# Fitting a nanobody to the ribonuclease VapC

A proline in a loop just past a leucine-rich helix is the landmark of this site on VapC, a ribonuclease from a bacterium of the Terrabacteria group. Nearby lies a short stretch of strand whose backbone is available for hydrogen bonding. No binding measurements went into this account; every structure and every effect is a prediction.

Target: MADLLVDTDVFVDHLRGHRSLTVGSDRLFYSTITRAELFAGRATQEDAVRLLLSPFAEVGVDRAIAERAGRLRRELAILLPDALIAATALERQLTLVTRNVGDFAPIPDLAVRQPD

Starting nanobody: QVQLVESGGGLVQAGGSLRLSCAASGRTSSINFMGWFRQAPGKEREFVAAIMLRFRILYYADSVKGRFTISRDNAKNTVYLQMNSLKPEDTAVYYCAAMDKATPFIRSPDVYDYWGQGTQVTVSS

The predicted pose of the binder on its target:
Amino acid sequence: MADLLVDTDVFVDHLRGHRSLTVGSDRLFYSTITRAELFAGRATQEDAVRLLLSPFAEVGVDRAIAERAGRLRRELAILLPDALIAATALERQLTLVTRNVGDFAPIPDLAVRQPD
Amino acid sequence: QVQLVESGGGLVQAGGSLRLSCAASGRTSSINFMGWFRQAPGKEREFVAAIMLRFRILYYADSVKGRFTISRDNAKNTVYLQMNSLKPEDTAVYYCAAMDKATPFIRSPDVYDYWGQGTQVTVSS
């Protein structure tokens, strides 16, 4: 059993409809940054985003996550949303699941894998 | 309300396969999740698999992952459980369950509002 932080791009595929996501015994989390990014979509149906996220655990951005994200952005010049996602995973000891493994590759100690 | 009717249970030898069906009727448009639980004699009802219907998010207990597949009929309110590589330990009454809630506790029987009457699966060695 692993504790996983699911990145926004994984959820975008499911909002489009035809893709399945298999959830085993792993505990799945998402960041409030992901909620914000999904709500920002041009064709967003807010009720669909709320339903999609409802079975997963939400992690907010607290002071520790915000400060670590700022350091990551400064030291590695990554975009702030990615830095916040990475900092969430690091502070909560979660493995990040994303299709964009390369975007997170420079971040030390971050466990990253692709969705199944 | 919602009514659930299971079918497809029976007797099978170890290593064999069965396919369970669960047909939902009534006010099904509000159903967010459907799933399968099982209960062996003297044991508590345990989670097997579930599907979030709108987005096809699939959940499995570790004991059945890789052997069982949950799916749905796009045109009907019917959910299937394909059970392959059956073991004597899979012997149980299998119950279909459904709920109209949005909750992270989908593996708990307590959150499911609607239940079928159950179908017996017996796997002989």

Numbering is sequential along each chain, with no antibody scheme applied. In the starting model, the binder's CDR2 lay against target A48, L51, L52 and P55 and paired its backbone with target L21 and V23. CDR3 reached target P55, V23 and G24, while framework residues met target T22, V23 and S25. All edits below are in the binder.

## 1. M52F

M52, in CDR2, rested against target L51 and P55. For this binder, M52F was predicted to help binding. The phenylalanine kept those contacts and also reached target L52. A broad, rigid ring probably covered this nonpolar patch better than a slender methionine. This design became the running best.

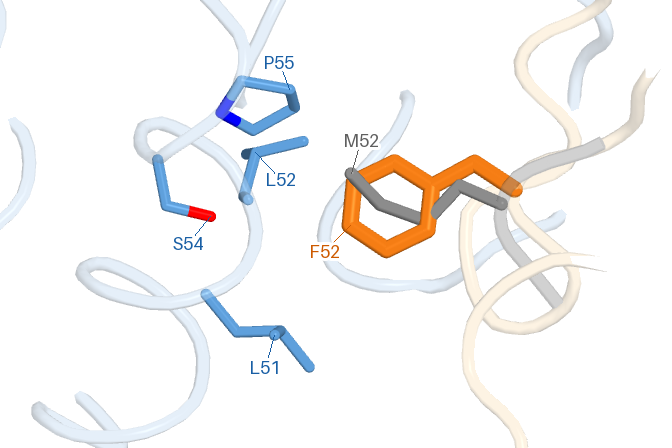
M52F beside target L51, L52, S54 and P55, with the old side chain gray, the new one orange and target residues blue. Throughout, dashed lines are the polar contacts of just the one model drawn; the text counts only contacts that most of the models share.

## 2. F55Q+I57Y+L58T+Y59M

All of these sit in CDR2. F55 nestled among target L15, A48, L51 and L52, with a backbone hydrogen bond to H14. I57 touched target L21 and F56, L58 paired its backbone with L21 and V23, and Y59 leaned on V23.

Following these edits, the modelled complex showed severely impaired binding, and the nanobody could not be placed reliably. Putting a polar glutamine among leucines was a plausible cause, though the other edits could have contributed.

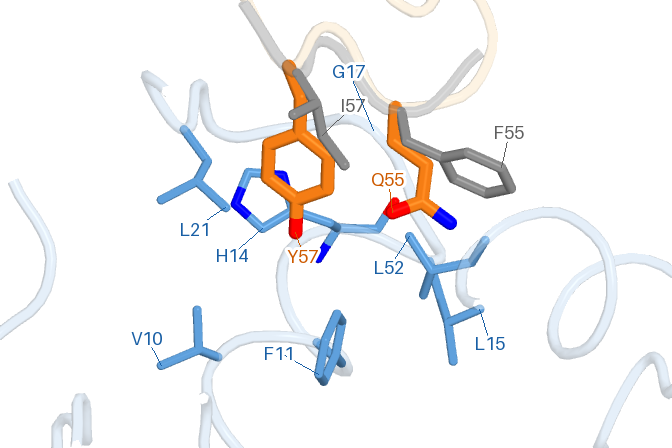
F55Q and I57Y overlaid on the earlier pose, near target H14, L15, L21 and L52.

## 3. R107G

R107, in CDR3, hydrogen-bonded to the backbone of target V23 and G24. Evaluating R107G suggested much poorer predicted binding, with no dependable binding geometry. Glycine has no side chain to make those bonds, and its flexibility may also have loosened the loop. This edit could not separate the two effects.

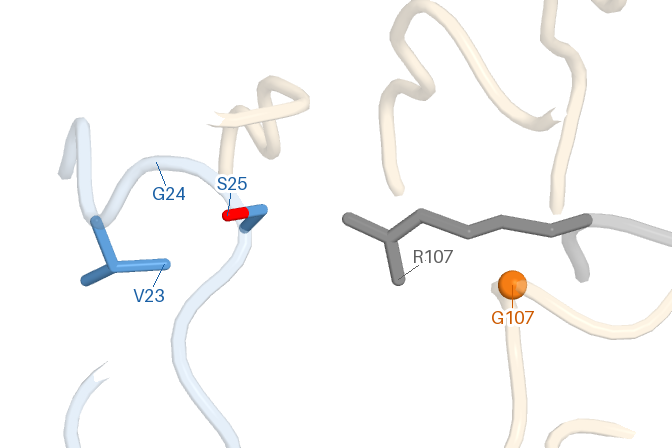
R107G next to target V23, G24 and S25.

## 4. F55Y

The ring of F55 sat in the nonpolar pocket formed by target L15, A48, L51 and L52. Predicted binding with F55Y worsened sharply, and the model no longer settled on a pose. Tyrosine adds only a hydroxyl, so the pocket probably lacked either room or a hydrogen-bonding partner for it. That would also fit the result with glutamine in design 2.

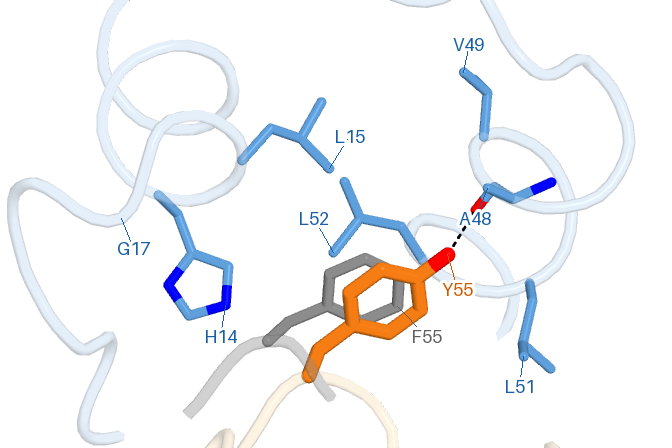
F55Y among target H14, L15, A48, L51 and L52.

## 5. R56M+I57Y+L58M+T103Y

In CDR2, R56 and L58 made backbone bonds to the target strand, R56 at L21 and L58 at L21 and V23. Between them, I57 touched target L21 and F56. T103, in CDR3, only grazed target P55.

For this binder, the combination was predicted to hinder binding badly, leaving the pose uncertain. I57Y was shared with design 2, and a bulky ring there may have crowded the strand pairing, but it was never tested alone.

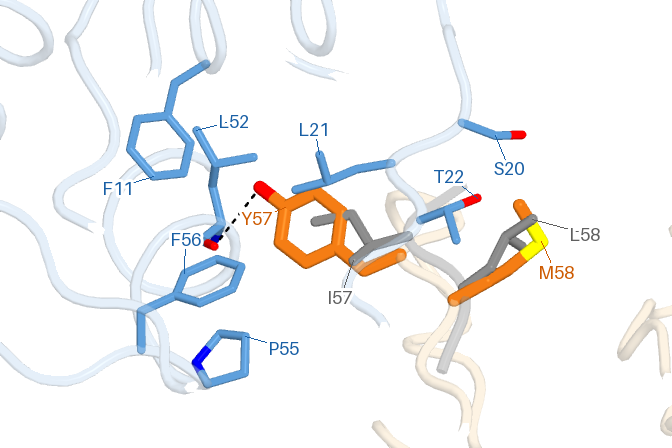
I57Y and L58M near target S20, L21, T22 and F56.

## 6. R54Y

R54, in CDR2, lay against target A48 and had hydrogen-bonded to Q45 in the starting model. Following R54Y, the complex showed impaired binding in the prediction, a plain loss though smaller than the preceding ones. No trustworthy pose emerged. Arginine can lay its flexible stem along a helix while keeping its charged tip in water, which a stiff ring probably could not imitate.

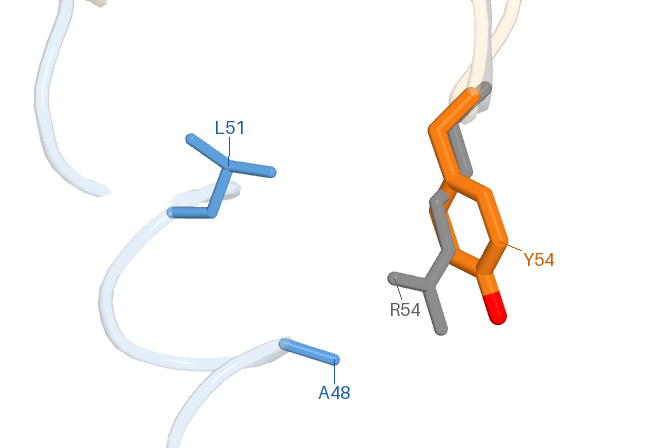
R54Y beside target A48 and L51.

## 7. F52N+R54K+A102V+R107Y

In CDR2, F52 covered target L51, L52 and P55, and R54 touched A48. In CDR3, A102 brushed target L51 and S54, while R107 bonded to the backbone of V23 and G24.

Assessing this set suggested far poorer predicted binding, without a reliable placement. A small polar asparagine seemed ill suited to the patch the phenylalanine had covered, but either arginine replacement, or the valine, might have shared the blame.

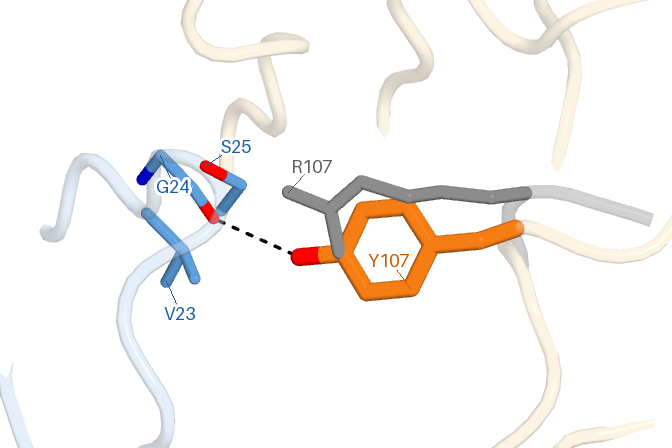
R107Y near target V23, G24 and S25.

## 8. F55N+R56H+L58D+P104V

F55 filled the pocket beside target L15, and R56 and L58 paired with the target strand. P104, in CDR3, rested on target P55. Computed binding with these edits worsened greatly, and the binder's position became unclear.

Once again a polar group had been placed at binder position 55, consistent with that pocket preferring hydrocarbon. Aspartate is also a poor strand former, so L58D may have weakened the pairing. Neither explanation was isolated here.

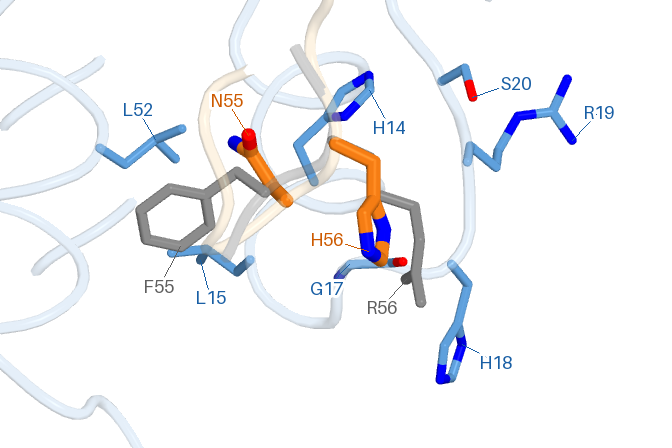
F55N and R56H superimposed on the earlier pose, near target H14, L15, S20 and L52.

## 9. N32I+A102Q+P104R+R107L

N32, in CDR1, made only glancing contact with target L51, as A102 did with L51 and S54. P104 sat on target P55, and R107 bonded to the backbone of V23 and G24. For this binder, these edits together were predicted to help binding.

I32 now sat firmly on target L51, Q102 lay against L51 and S54, and R104 stretched across P55, F56 and A57. L107 touched target S25 without the old hydrogen bonds, and binder I57 lost contact with target F56. Wider coverage of the helix end probably outweighed those losses, though no single edit could be credited. R107 was therefore replaceable in this setting, despite the result with glycine. This design became the running best.

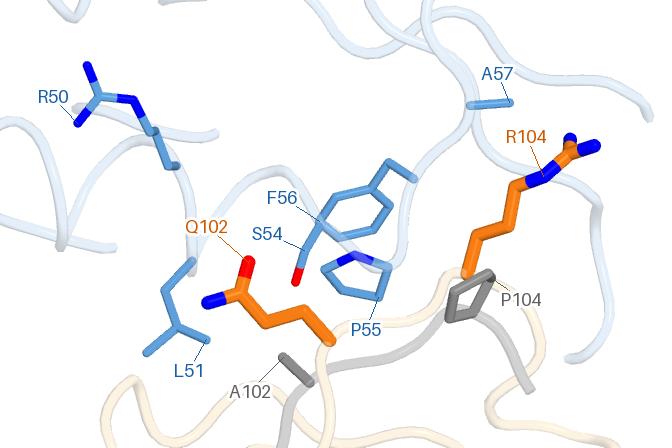
P104R and A102Q beside target L51, S54, P55, F56 and A57.

## 10. D110E

D110, in CDR3, had no lasting contact with the target. Following D110E, the modelled complex showed essentially unchanged binding. The glutamate stayed clear of the target too, as might be expected when a same-charge side chain is lengthened away from the interface. The edit was not kept.

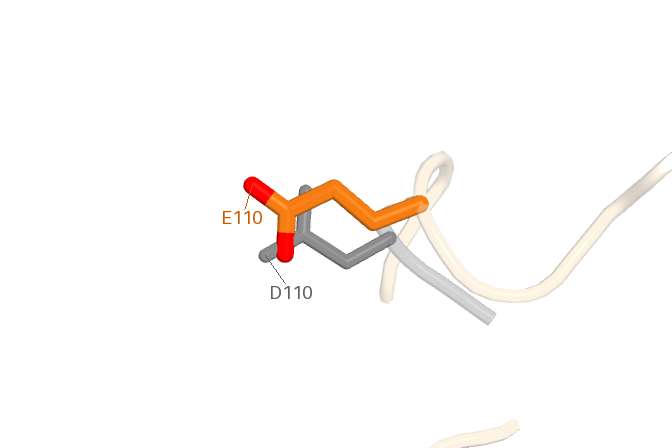
D110E, with no target residue near enough to draw.

## 11. F52L+F55I+I57L+R104H

F52 and F55 covered the nonpolar surface around target L51 and L52. I57 by now touched target H14 and L21, and R104 spanned target P55, F56 and A57. Evaluating the set suggested much poorer predicted binding, with no convincing pose.

The CDR2 replacements were all hydrophobic, so greasiness alone may not have been enough: the size and flat shape of the rings probably mattered. The accompanying I57L and R104H left that interpretation tentative.

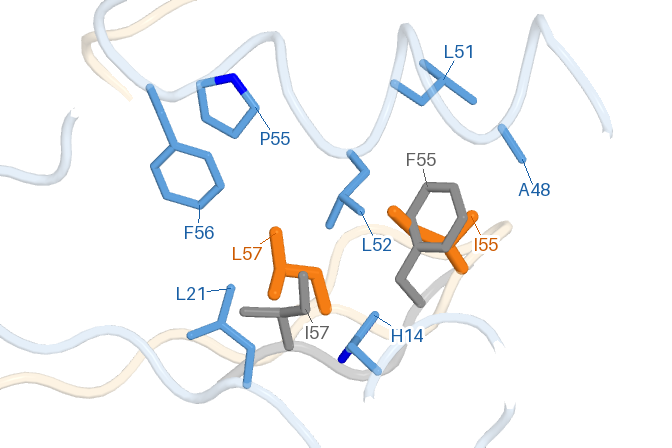
F55I and I57L near target H14, L21, L51 and L52.

## 12. R56N+K101R+I106V+V111E

R56 by this stage only skimmed target H14, S20 and L21. In CDR3, I106 brushed target P55, while K101 and V111 made no persistent contact. Predicted binding with these edits improved greatly.

N56 lightly touched target H14, V106 still grazed P55, and R101 and E111 stayed off the target. Binder R104 lost its contact with target A57. These contacts did not explain the gain. Better loop conformations were one possibility, but no edit was isolated. The whole set was carried forward as the running best.

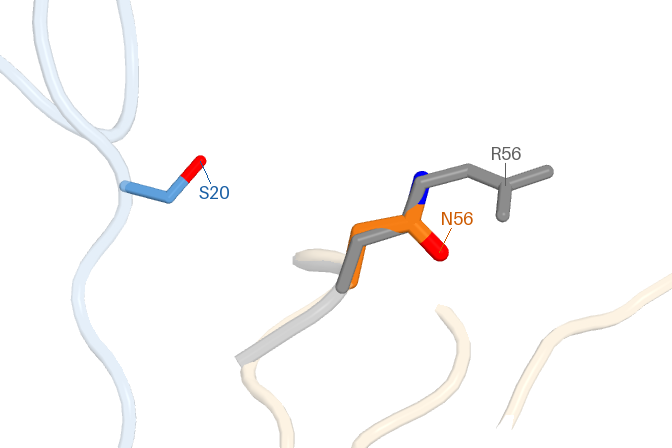
R56N beside target S20.

## 13. I57S

I57 lay against target H14 and L21. For this binder, I57S was predicted to hinder binding severely, and the pose became unreliable. Serine probably left a gap and put a hydroxyl against nonpolar surface. Isoleucine also favors extended backbone, which may have supported the strand pairing next door. Tyrosine and leucine had appeared here only in losing combinations, compatible with a need for a particular shape.

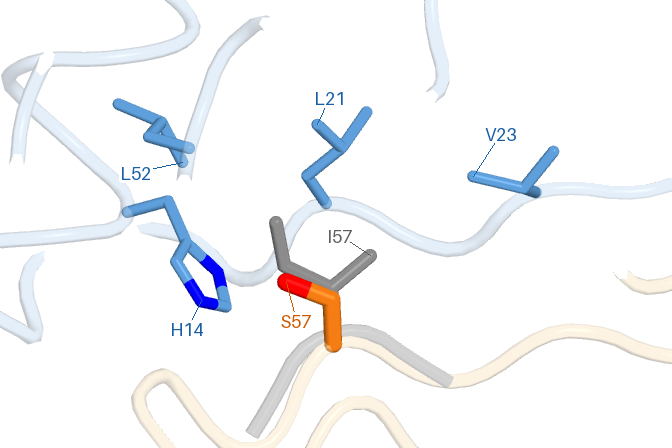
I57S laid over the earlier pose, among target H14, L21, V23 and L52.

## 14. F52M+N56R+Q102E+L107R

This design restored the starting residues at binder positions 52, 56 and 107, and made 102 acidic. F52 had covered target L51, L52 and P55, N56 had grazed H14, and Q102 had touched L51 and S54. L107 no longer had a steady contact.

Following these edits, the complex showed greatly impaired binding in the model. M52 reached only target L51, while E102 kept the glutamine's contacts. R56 touched target S20 and bonded to the L21 backbone, and R107 regained its bonds to V23 and G24. Binder L58 gained contact with target S20 and a backbone bond to L21, while I57 traded target H14 and L21 for F56.

Extra hydrogen bonds thus did not guarantee a better prediction. Thinner coverage at binder position 52 fitted the lesson of design 1, but the shifted I57 or the new charges could also have mattered.

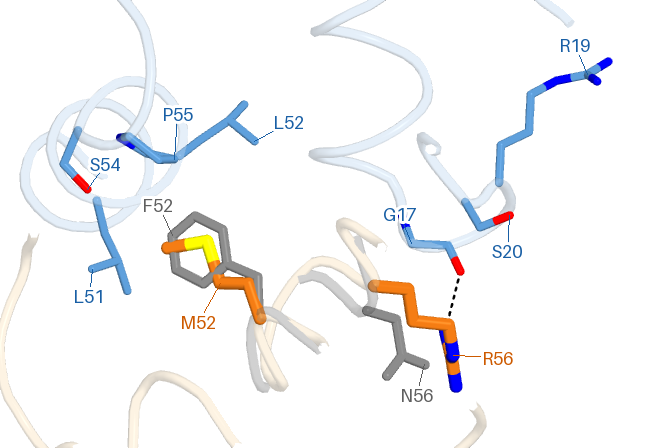
F52M and N56R near target S20, L51, L52 and P55.

## 15. I32Q+F33L+R54N+L58Y

In CDR1, I32 touched target L51 and F33 touched P55. In CDR2, R54 lay on target A48 and hydrogen-bonded to Q45, while L58 paired with the V23 backbone. Assessing these edits suggested far poorer predicted binding, and no firm pose was found. Less nonpolar coverage from CDR1 and a shorter reach toward target Q45 were plausible causes that could not be separated.

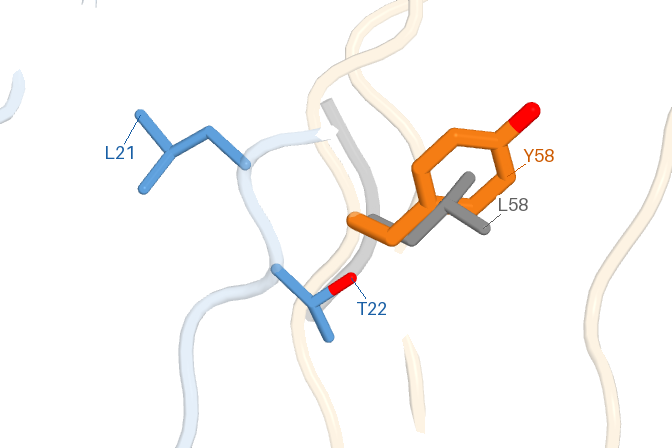
L58Y overlaid on the earlier pose, beside target L21 and T22.

## 16. V106L

V106, in CDR3, made only faint contact with target P55. Computed binding with V106L worsened sharply. Leucine grazed the same proline, so the contacts offered no explanation. Valine and the original isoleucine both branch close to the backbone, whereas leucine does not, and that may have mattered for the loop's shape.

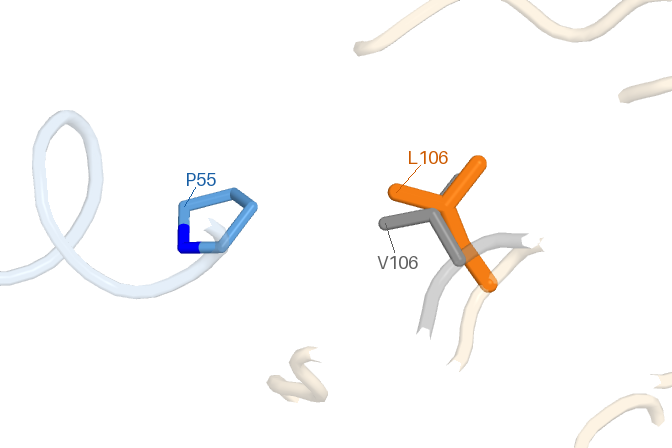
V106L next to target P55.

## What the predictions favor against VapC

The overall best was design 12, carrying N32I+M52F+R56N+K101R+A102Q+P104R+I106V+R107L+V111E. Its modelled interface was confident, and its predicted binding was far better than that of the start.

Final nanobody: QVQLVESGGGLVQAGGSLRLSCAASGRTSSIIFMGWFRQAPGKEREFVAAIFLRFNILYYADSVKGRFTISRDNAKNTVYLQMNSLKPEDTAVYYCAAMDRQTRFVLSPDEYDYWGQGTQVTVSS

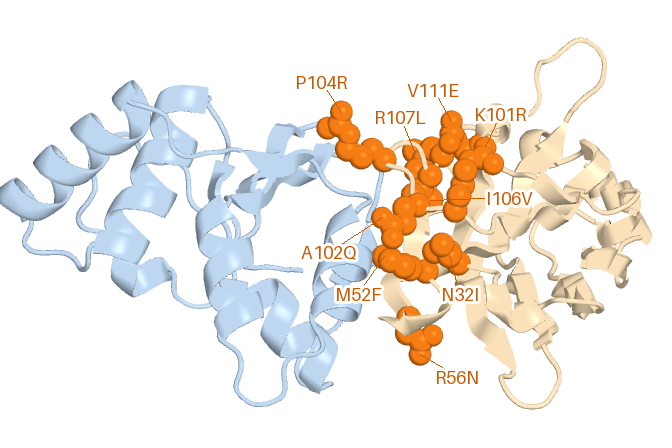
The final complex, with the target pale blue, the binder pale orange and side chains that differ from the start as orange spheres.

The predictions favor close nonpolar coverage of target L51, L52 and P55. That meant phenylalanine at binder 52, another at 55 reaching target L15 and A48, and isoleucine at 57 against target H14 and L21. Arginine at binder 54 was preferred to tyrosine beside target Q45 and A48. Binder I32, F33, Q102 and R104 completed the rim, although their individual contributions were never established.

On the other side, the final model kept backbone pairing from binder L58 and Y60 to target V23, with Y59 resting on that valine. Framework D62 hydrogen-bonded to target S25, and K65 formed a salt bridge with target D116. Neither of those two was edited, so their importance remained untested.

The predictions argue against polar groups at binder 55, even a single hydroxyl, and against a small polar residue at 57. They also disfavor glycine at 107 and leucine in place of valine at 106. Above all, they discourage giving up well-fitted hydrophobic contacts merely to gain hydrogen bonds.